# Fitting a minibinder to a MafI family immunity protein

The binder covers a mixed surface on its target, a MafI family immunity protein from Bacteroidota. In the middle is a helix bearing methionine and aromatic side chains. To one side runs a loop with a histidine and several aspartates, and to the other a ridge of leucine, isoleucine and proline.

Target sequence: MINEILTLDDVKQFAKELISEGLSFHPDDDFHDYVNLETKEPTYSEEEAGLRNKLMDKCFEICEQEDVDIYTLMMEEFLLETGLNKIIPLPSNE

Starting binder, 63 residues: QKFRRRLTKKELARLSREETKKIIKIILEEKHGVDDEEVDKYIDRLSLNQLRFLLFFLYIVLQ

Backbone model:
Amino acid sequence: MINEILTLDDVKQFAKELISEGLSFHPDDDFHDYVNLETKEPTYSEEEAGLRNKLMDKCFEICEQEDVDIYTLMMEEFLLETGLNKIIPLPSNE
Amino acid sequence: QKFRRRLTKKELARLSREETKKIIKIILEEKHGVDDEEVDKYIDRLSLNQLRFLLFFLYIVLQ
Repeated sequence: MINEILTLDDVKQFAKELISEGLSFHPDDDFHDYVNLETKEPTYSEEEAGLRNKLMDKCFEICEQEDVDIYTLMMEEFLLETGLNKIIPLPSNE
Repeated sequence: QKFRRRLTKKELARLSREETKKIIKIILEEKHGVDDEEVDKYIDRLSLNQLRFLLFFLYIVLQ
């Protein structure tokens, strides 16, 4: 897992890594609240969830600094990783 | 501008997987003209959380 968010490319990489883990997150979610649907156990330890929350907070900061809509950016990465970009035209030209 | 209103995880959790897929297909057919069978090729492999994220995006952001 990427451990620092300094650029928009880092934001995209963080999203890509979350999606590759099979987790489809919502940027507003608290990672402490994610559960494995089969076992009903928390997906992340307290420390892992805290780190991921901090990384997401940094993603919000970087996107705000760059005047980028974080929700659109994260969804674009989701659509690319799942192939849905081929049937959903996005305002950002993907 | 930033998004001003989002559906919460709790609001989306009331929908079953099949209800979520059905709404996604309705939106994509109406907005982009993609038929249900083509959409199914992509969404049948998605987890419930991925479907909910997609529905949130289509319902809130692209609407």

All structures and binding outcomes here are predictions, and none comes from measurement. Each mutant carries replacements in the binder and is compared with the baseline, the best design so far, which changes only when a mutant beats it.

## The ridge and its neighbouring helix

Changing arginine 45 to tyrosine and phenylalanine 57 to valine is predicted to be neutral for binding. Position 45, in the loop before the binder's fourth helix, loses its hydrogen bond to the backbone of target Thr82. On that helix, Val57 still rests against target Met75. Neither original side chain seems essential here.

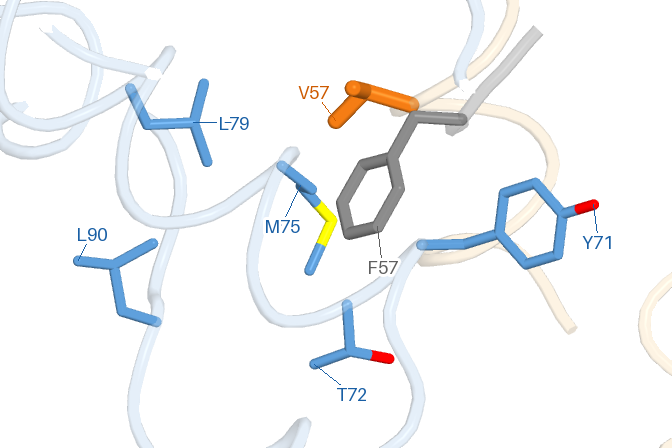
Phenylalanine 57 to valine near target Tyr71, Thr72 and Met75, with the old side chain gray, the new one orange and target residues blue. Dashes in these pictures mark polar contacts in a single prediction; the discussion ignores those that don't recur across predictions.

Consider histidine 32 to phenylalanine, tyrosine 42 to threonine and serine 47 to leucine. Relative to the baseline, predicted affinity is lowered. His32, on the second helix, meets target Pro89 in the baseline, while Tyr42, on the third, covers target Gly83, Leu84 and Ile87, and Ser47 grazes target Gly22. The mutant cannot be placed reliably. Threonine may be too short to cover the ridge, but its effect is not isolated.

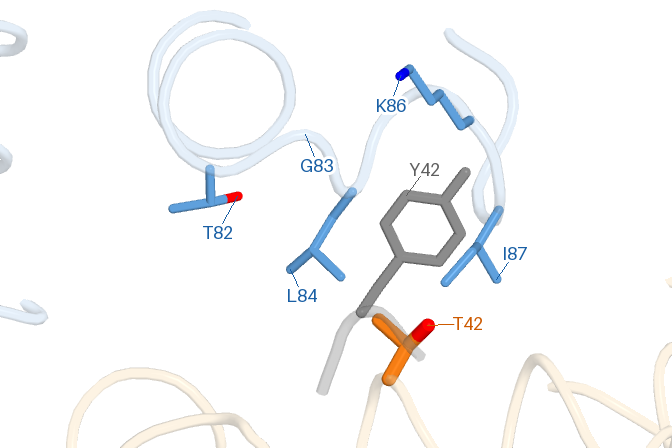
Tyrosine 42 to threonine, beside target Gly83, Leu84 and Ile87.

Next come histidine 32 to tryptophan, arginine 45 to leucine and leucine 46 to serine. The predicted call is reduced binding. The original residues contact target Pro89, Thr82 and Phe78, and no dependable arrangement emerges without them. Serine would offer Phe78 much less nonpolar surface than leucine does, though any of the replacements could be responsible.

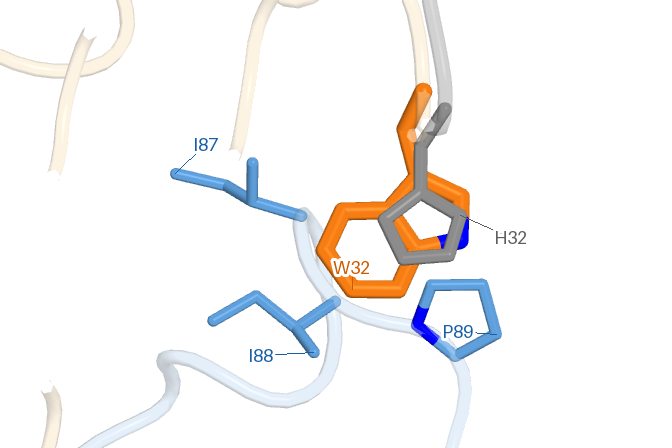
Histidine 32 to tryptophan, beside target Ile87, Ile88 and Pro89.

Serine 47 to valine with leucine 54 to glutamate is worth a look, because it is predicted to impair binding. Ser47 is a marginal loop contact, whereas Leu54, on the fourth helix, lies against target Leu84. The mutant's placement is uncertain, but I suspect the cost of burying a carboxylate against that leucine.

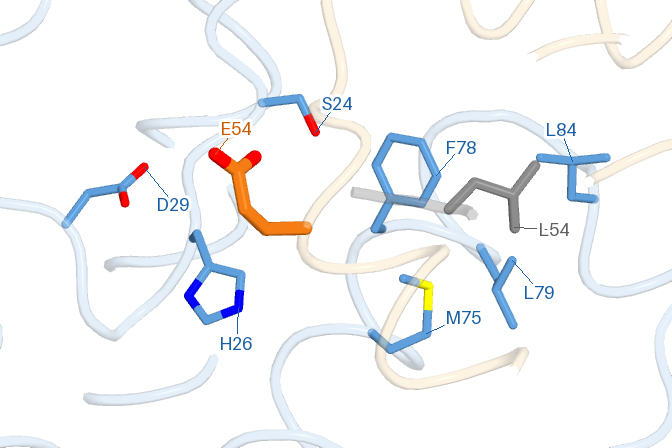
Leucine 54 to glutamate, laid onto the baseline pose near target Phe78, Leu79 and Leu84.

## The histidine loop

The way I see it, glutamine 50 to phenylalanine with phenylalanine 53 to tyrosine is a non-event for predicted binding. Both sit on the fourth helix, and the binder shifts. Position 50 keeps target Ser24 and Phe78 and adds Met75. Position 53 keeps target Pro27 and Met75, trades Met74 and Phe78 for His26 and Tyr71, and hydrogen bonds to the backbones of Tyr71 and Met75. Binder Leu46 and Phe56 lose contacts, so gains and losses may cancel.

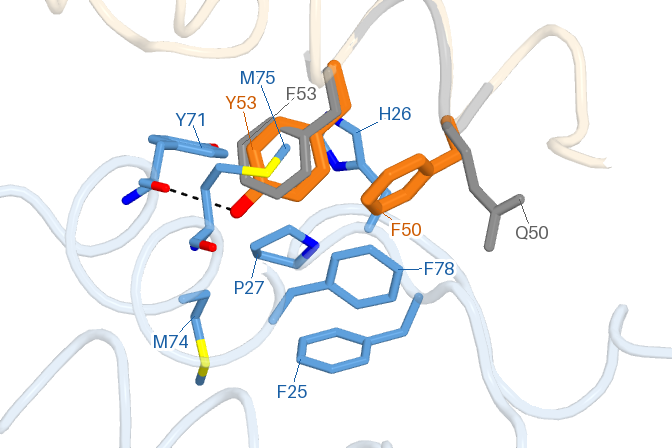
Phenylalanine 53 to tyrosine and glutamine 50 to phenylalanine near target Pro27, Tyr71, Met75 and Phe78, with the old binder laid onto the new pose.

Incorporating arginine 4 to lysine and phenylalanine 53 to glutamine is expected to boost affinity. Position 4 has no lasting target contact either way. Position 53 leaves target Pro27, Met74 and Met75 for Ser24 and Phe25, keeps Phe78, and hydrogen bonds to the Phe25 backbone. An amide can satisfy exposed loop backbone as a phenyl ring cannot, which is a plausible explanation, although glutamine is not tested alone. Binder Leu7 and Gln50 also gain hydrogen bonds, to target His26 and Ile19 respectively. Both replacements enter the baseline.

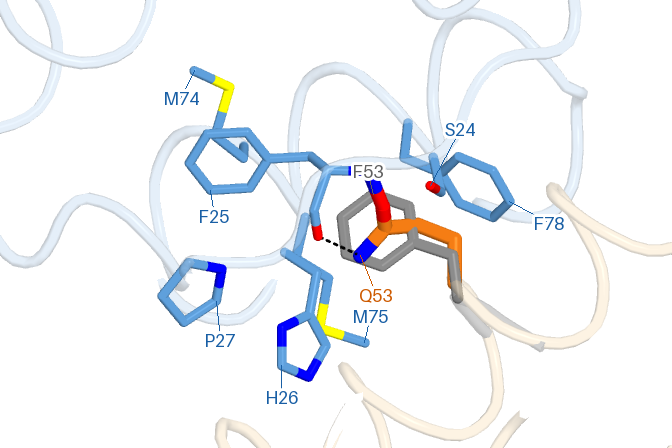
Phenylalanine 53 to glutamine, beside target Ser24, Phe25 and Phe78.

Changing lysine 9 to threonine, tyrosine 42 to valine and glutamine 53 to lysine hurts predicted binding badly. Lys9, on the first helix, forms a salt bridge with target Asp29 in the baseline. This mutant removes that charge, the ring on the ridge and the amide at target Phe25 all at once, and it finds no convincing position.

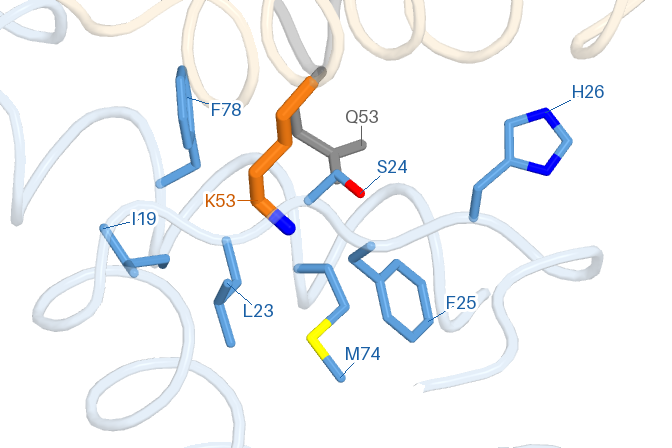
Glutamine 53 to lysine, laid onto the baseline pose near target Ser24, Phe25 and Phe78.

## The far end of the fourth helix

Consider arginine 6 to methionine, leucine 28 to valine and valine 61 to arginine. Predicted affinity is raised greatly, and this becomes the baseline. Where Arg6 only brushes target Tyr71, Met6 settles against both Pro27 and Tyr71, rings that suit a flexible nonpolar chain. Val28 keeps the contact with target Ile88. Arg61 gives up target Tyr71 and Thr72, retains Met75 and Pro91, and adds a hydrogen bond to the Pro89 backbone and a salt bridge with Glu94. This mutant alone cannot apportion the credit.

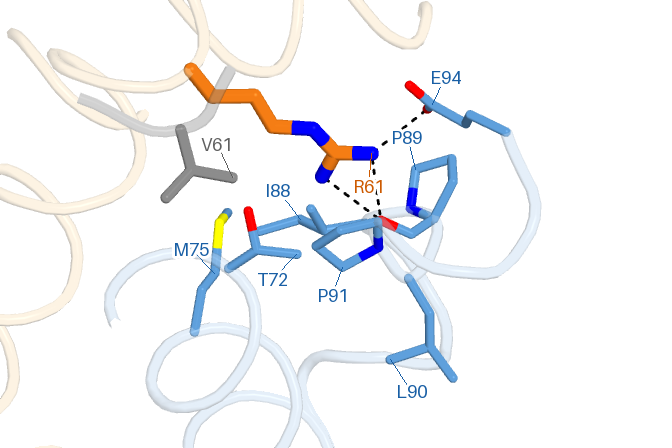
Valine 61 to arginine, beside target Met75, Pro89, Pro91 and Glu94.

For arginine 61 to glutamate, the predicted call is no real change in binding. Glu61 keeps only target Met75, losing Pro91, the hydrogen bond and the salt bridge. Since even a reversed charge is tolerated, those attractive polar contacts probably contribute little, as is common near solvent. Arg61 stays.

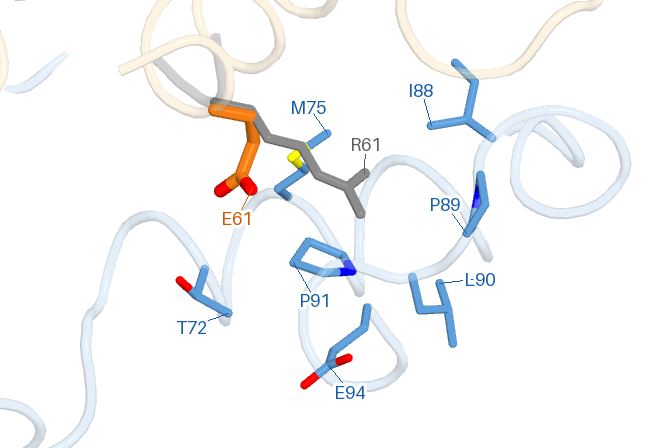
Arginine 61 to glutamate, beside target Met75, Pro91 and Glu94.

Phenylalanine 56 to leucine with arginine 61 to glutamate deserves a look, because it severely impairs modelled binding. Phe56 spans target His26, Pro27 and Tyr71, whereas leucine reaches only His26. Glu61 hardly meets target Met75, and binder Met6 and Lys9 lose contacts with the histidine loop. Glutamate alone is neutral, so the missing ring is the likely cause.

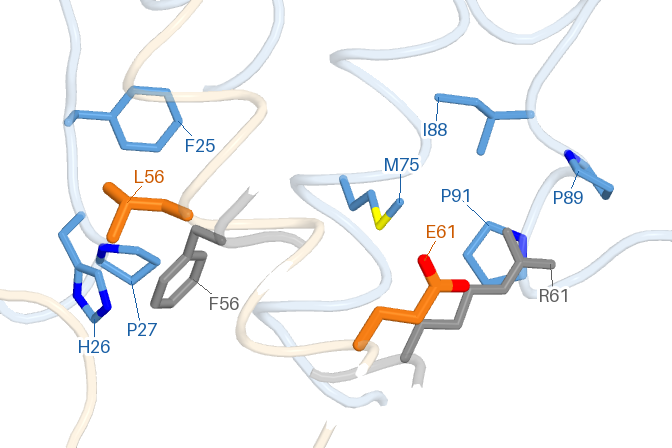
Phenylalanine 56 to leucine and arginine 61 to glutamate, with target His26, Pro27, Met75 and Pro91.

As I read it, leucine 58 to lysine is a large loss for predicted binding. Leu58 only skims target Met75 and Ile88, yet the mutant has no reliable placement. Such light contacts do not explain the size of the loss. A charge may be unwelcome in these nonpolar surroundings, or may disturb the binder's own packing.

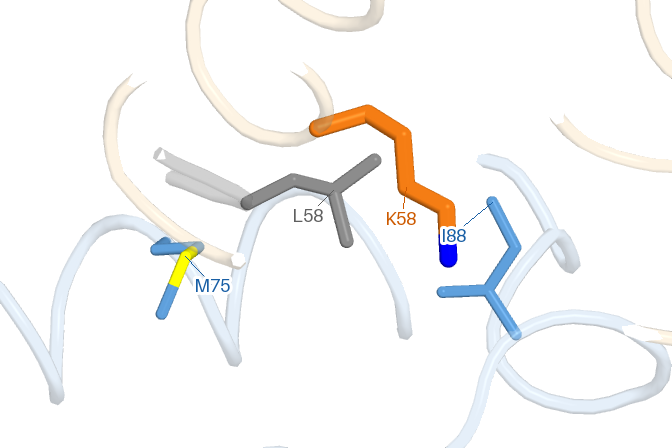
Leucine 58 to lysine, beside target Met75 and Ile88.

## The flanks of the interface

Incorporating lysine 9 to alanine, tyrosine 42 to histidine and leucine 46 to glutamate is expected to reduce affinity sharply. Alanine cannot pair with target Asp29, histidine offers the ridge a smaller, more polar ring, and glutamate puts a charge where leucine meets target Thr82. The modelled complex is too uncertain to show which matters.

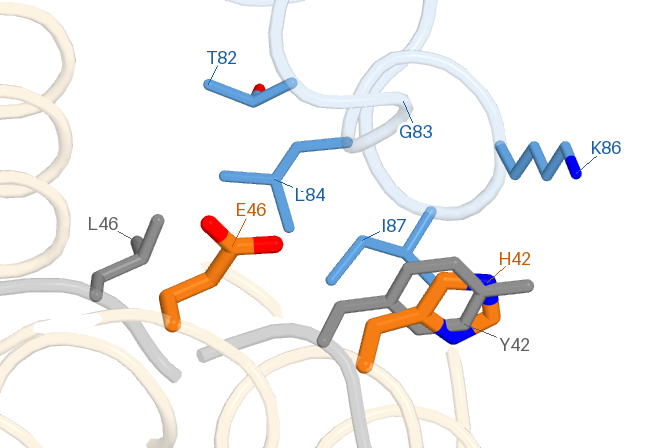
Tyrosine 42 to histidine and leucine 46 to glutamate, beside target Thr82, Leu84 and Ile87.

Changing lysine 9 to glutamate, tyrosine 42 to phenylalanine and glutamine 53 to lysine greatly hurts predicted binding. No trustworthy pose results. Glu9 would face target Asp28 and Asp29 with a like charge, and Lys53 lacks the amide that bonds to target Phe25. Losing the Tyr42 hydroxyl looks milder, but I cannot clear it.

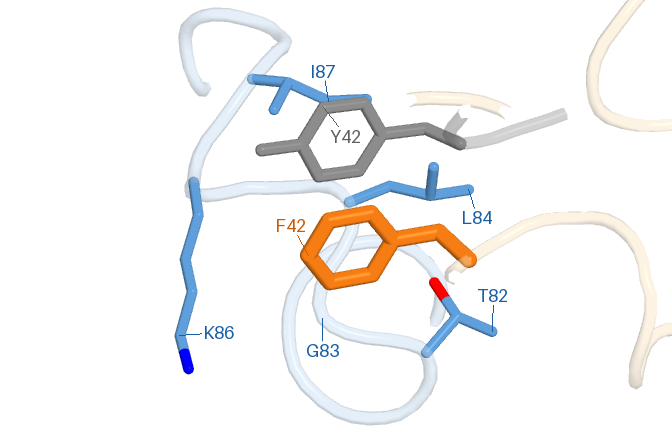
Tyrosine 42 to phenylalanine, beside target Leu84, Lys86 and Ile87.

Consider glutamate 38 to tryptophan and serine 47 to threonine. Predicted affinity falls far below the baseline, and the binder's position becomes uncertain. Glu38, on the third helix, merely grazes target Ile87, and Ser47 has no steady partner in this baseline, so the contacts leave the result unexplained.

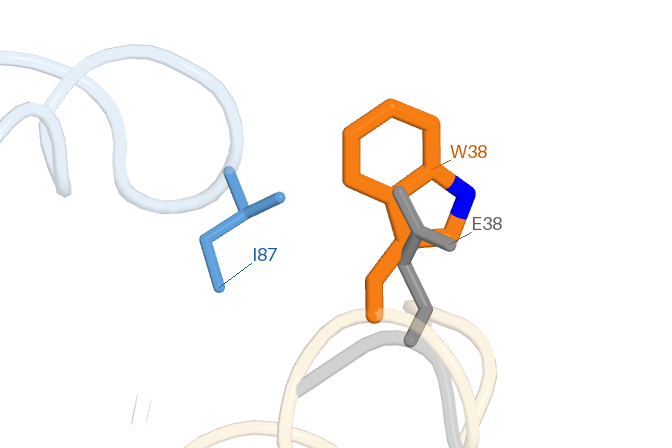
Glutamate 38 to tryptophan, laid onto the baseline pose beside target Ile87.

## The central hydrophobic patch

Now take phenylalanine 57 to leucine. The predicted call is enhanced binding, and the replacement joins the baseline. Leu57 keeps target Met74, Met75 and Phe78 and exchanges Phe25 for Tyr71. Binder Gln50 regains a hydrogen bond to the backbone of target Ile19, and binder Tyr42 again meets target Gly83. A smaller side chain that is still hydrophobic may let the helix seat better. Valine, smaller again, brings no gain in its earlier pairing, though on a different baseline.

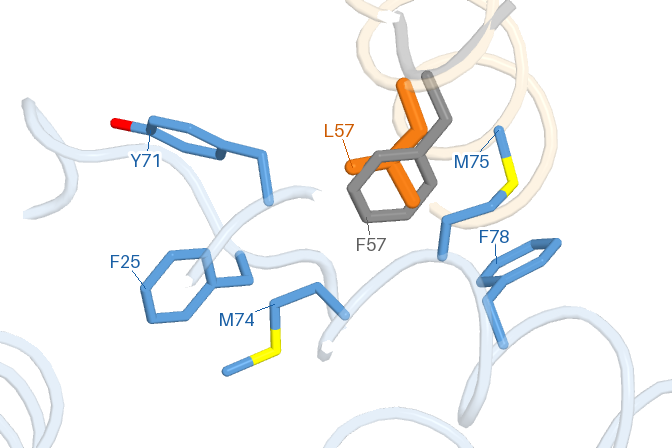
Phenylalanine 57 to leucine, among target Phe25, Tyr71, Met74, Met75 and Phe78.

Phenylalanine 56 to tryptophan is worth a look, because it is predicted to impair binding severely. The phenyl ring fits against target His26, Pro27 and Tyr71, but with the larger indole no credible complex appears. Taken with the leucine mutant at this position, that suggests a site particular about size and shape.

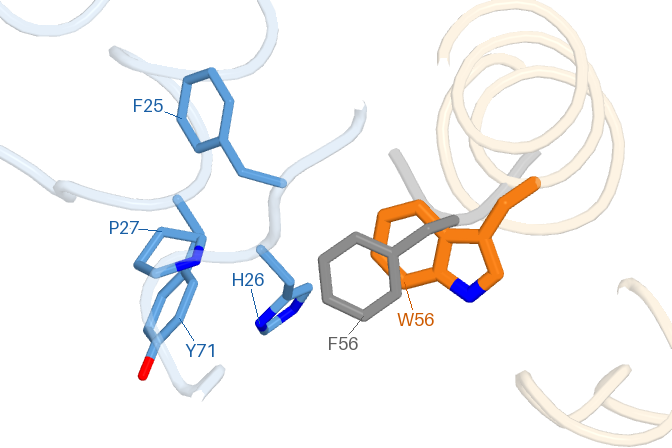
Phenylalanine 56 to tryptophan, beside target His26, Pro27 and Tyr71.

To my eye, leucine 57 to serine is a heavy loss for predicted binding. The binder no longer docks convincingly. Serine is presumably too small and polar to fill the space among target Tyr71, Met74, Met75 and Phe78.

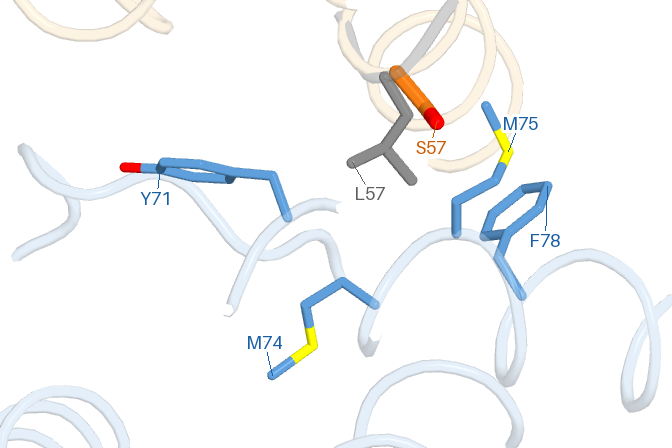
Leucine 57 to serine, laid onto the baseline pose among target Tyr71, Met74, Met75 and Phe78.

## The rim around target Ile87

Incorporating glutamate 38 to glutamine is expected to reduce affinity. Either side chain only brushes target Ile87, so nothing local explains it. Farther off, binder Met6 leaves target Pro27 and Tyr71, and binder Leu7 loses its backbone hydrogen bond to target His26. New salt bridges, from binder Lys9 and Arg17 to the target's Asp28 and Glu38 respectively, apparently do not compensate.

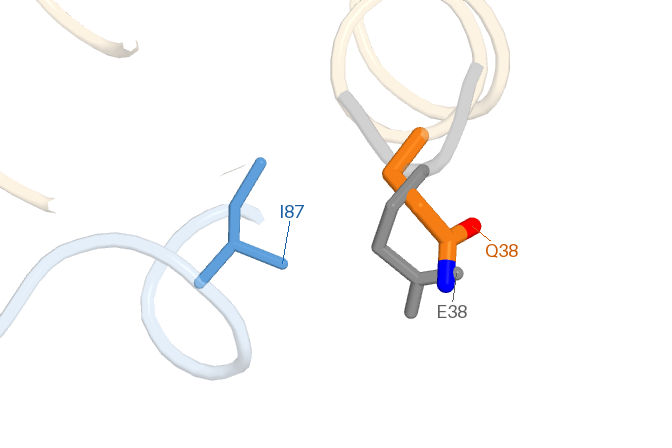
Glutamate 38 to glutamine, beside target Ile87.

Changing valine 39 to leucine and leucine 58 to phenylalanine hurts predicted binding. Position 39 stays marginal, skimming target Leu84 as well as Ile87, and position 58 stays on target Met75. Elsewhere, binder Leu54 trades target Leu84 for Met75, binder Met6 trades target Tyr71 for His26, and binder Arg61 loses its salt bridge. The added bulk may nudge the interface out of register.

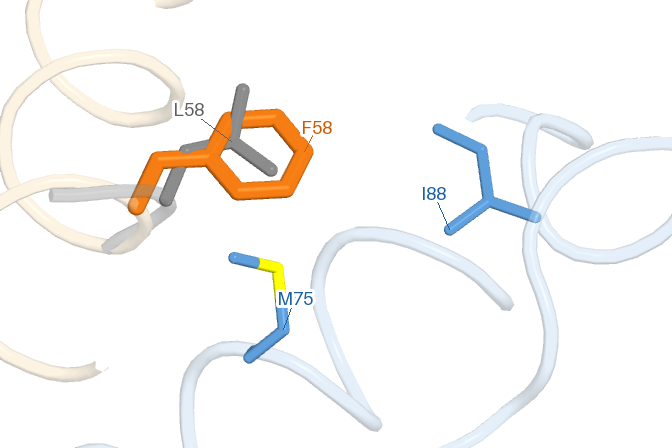
Leucine 58 to phenylalanine, beside target Met75 and Ile88.

## The whole interface

The best design carries arginine 4 to lysine, arginine 6 to methionine, leucine 28 to valine, phenylalanine 53 to glutamine, phenylalanine 57 to leucine and valine 61 to arginine. It is predicted to bind far better than the start, with a confidently modelled interface.

Final binder: QKFKRMLTKKELARLSREETKKIIKIIVEEKHGVDDEEVDKYIDRLSLNQLRQLLFLLYIRLQ

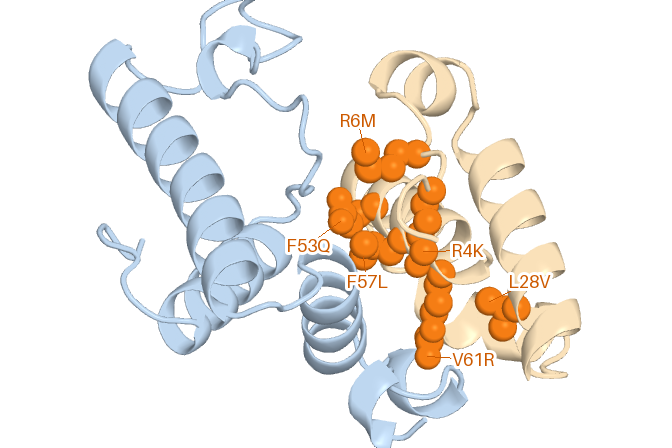
The final complex, with the target pale blue, the binder pale orange and side chains that differ from the start as orange spheres.

The predictions favor a binder anchored by its fourth helix. The clearest preferences are a medium-sized hydrophobic leucine at 57, on the target's central patch, and phenylalanine at 56, against target His26, Pro27 and Tyr71. Leucines at 54 and 58 appear to support them. Combined replacements also point, less firmly, to glutamine at 53 for the backbone of target Phe25, methionine at 6 for target Pro27 and Tyr71, lysine at 9 for target Asp29, and tyrosine at 42 across the ridge. Charge at binder position 61 seems to matter little, while glutamate at 38 is favored despite its slight contact.

The predictions argue against lysine at 58, serine at 57 and tryptophan at 56. With less certainty, they also discourage leucine at 56, a charge at 53 or 54, extra bulk at 39 and 58, and removing the positive charge that faces the target's aspartates.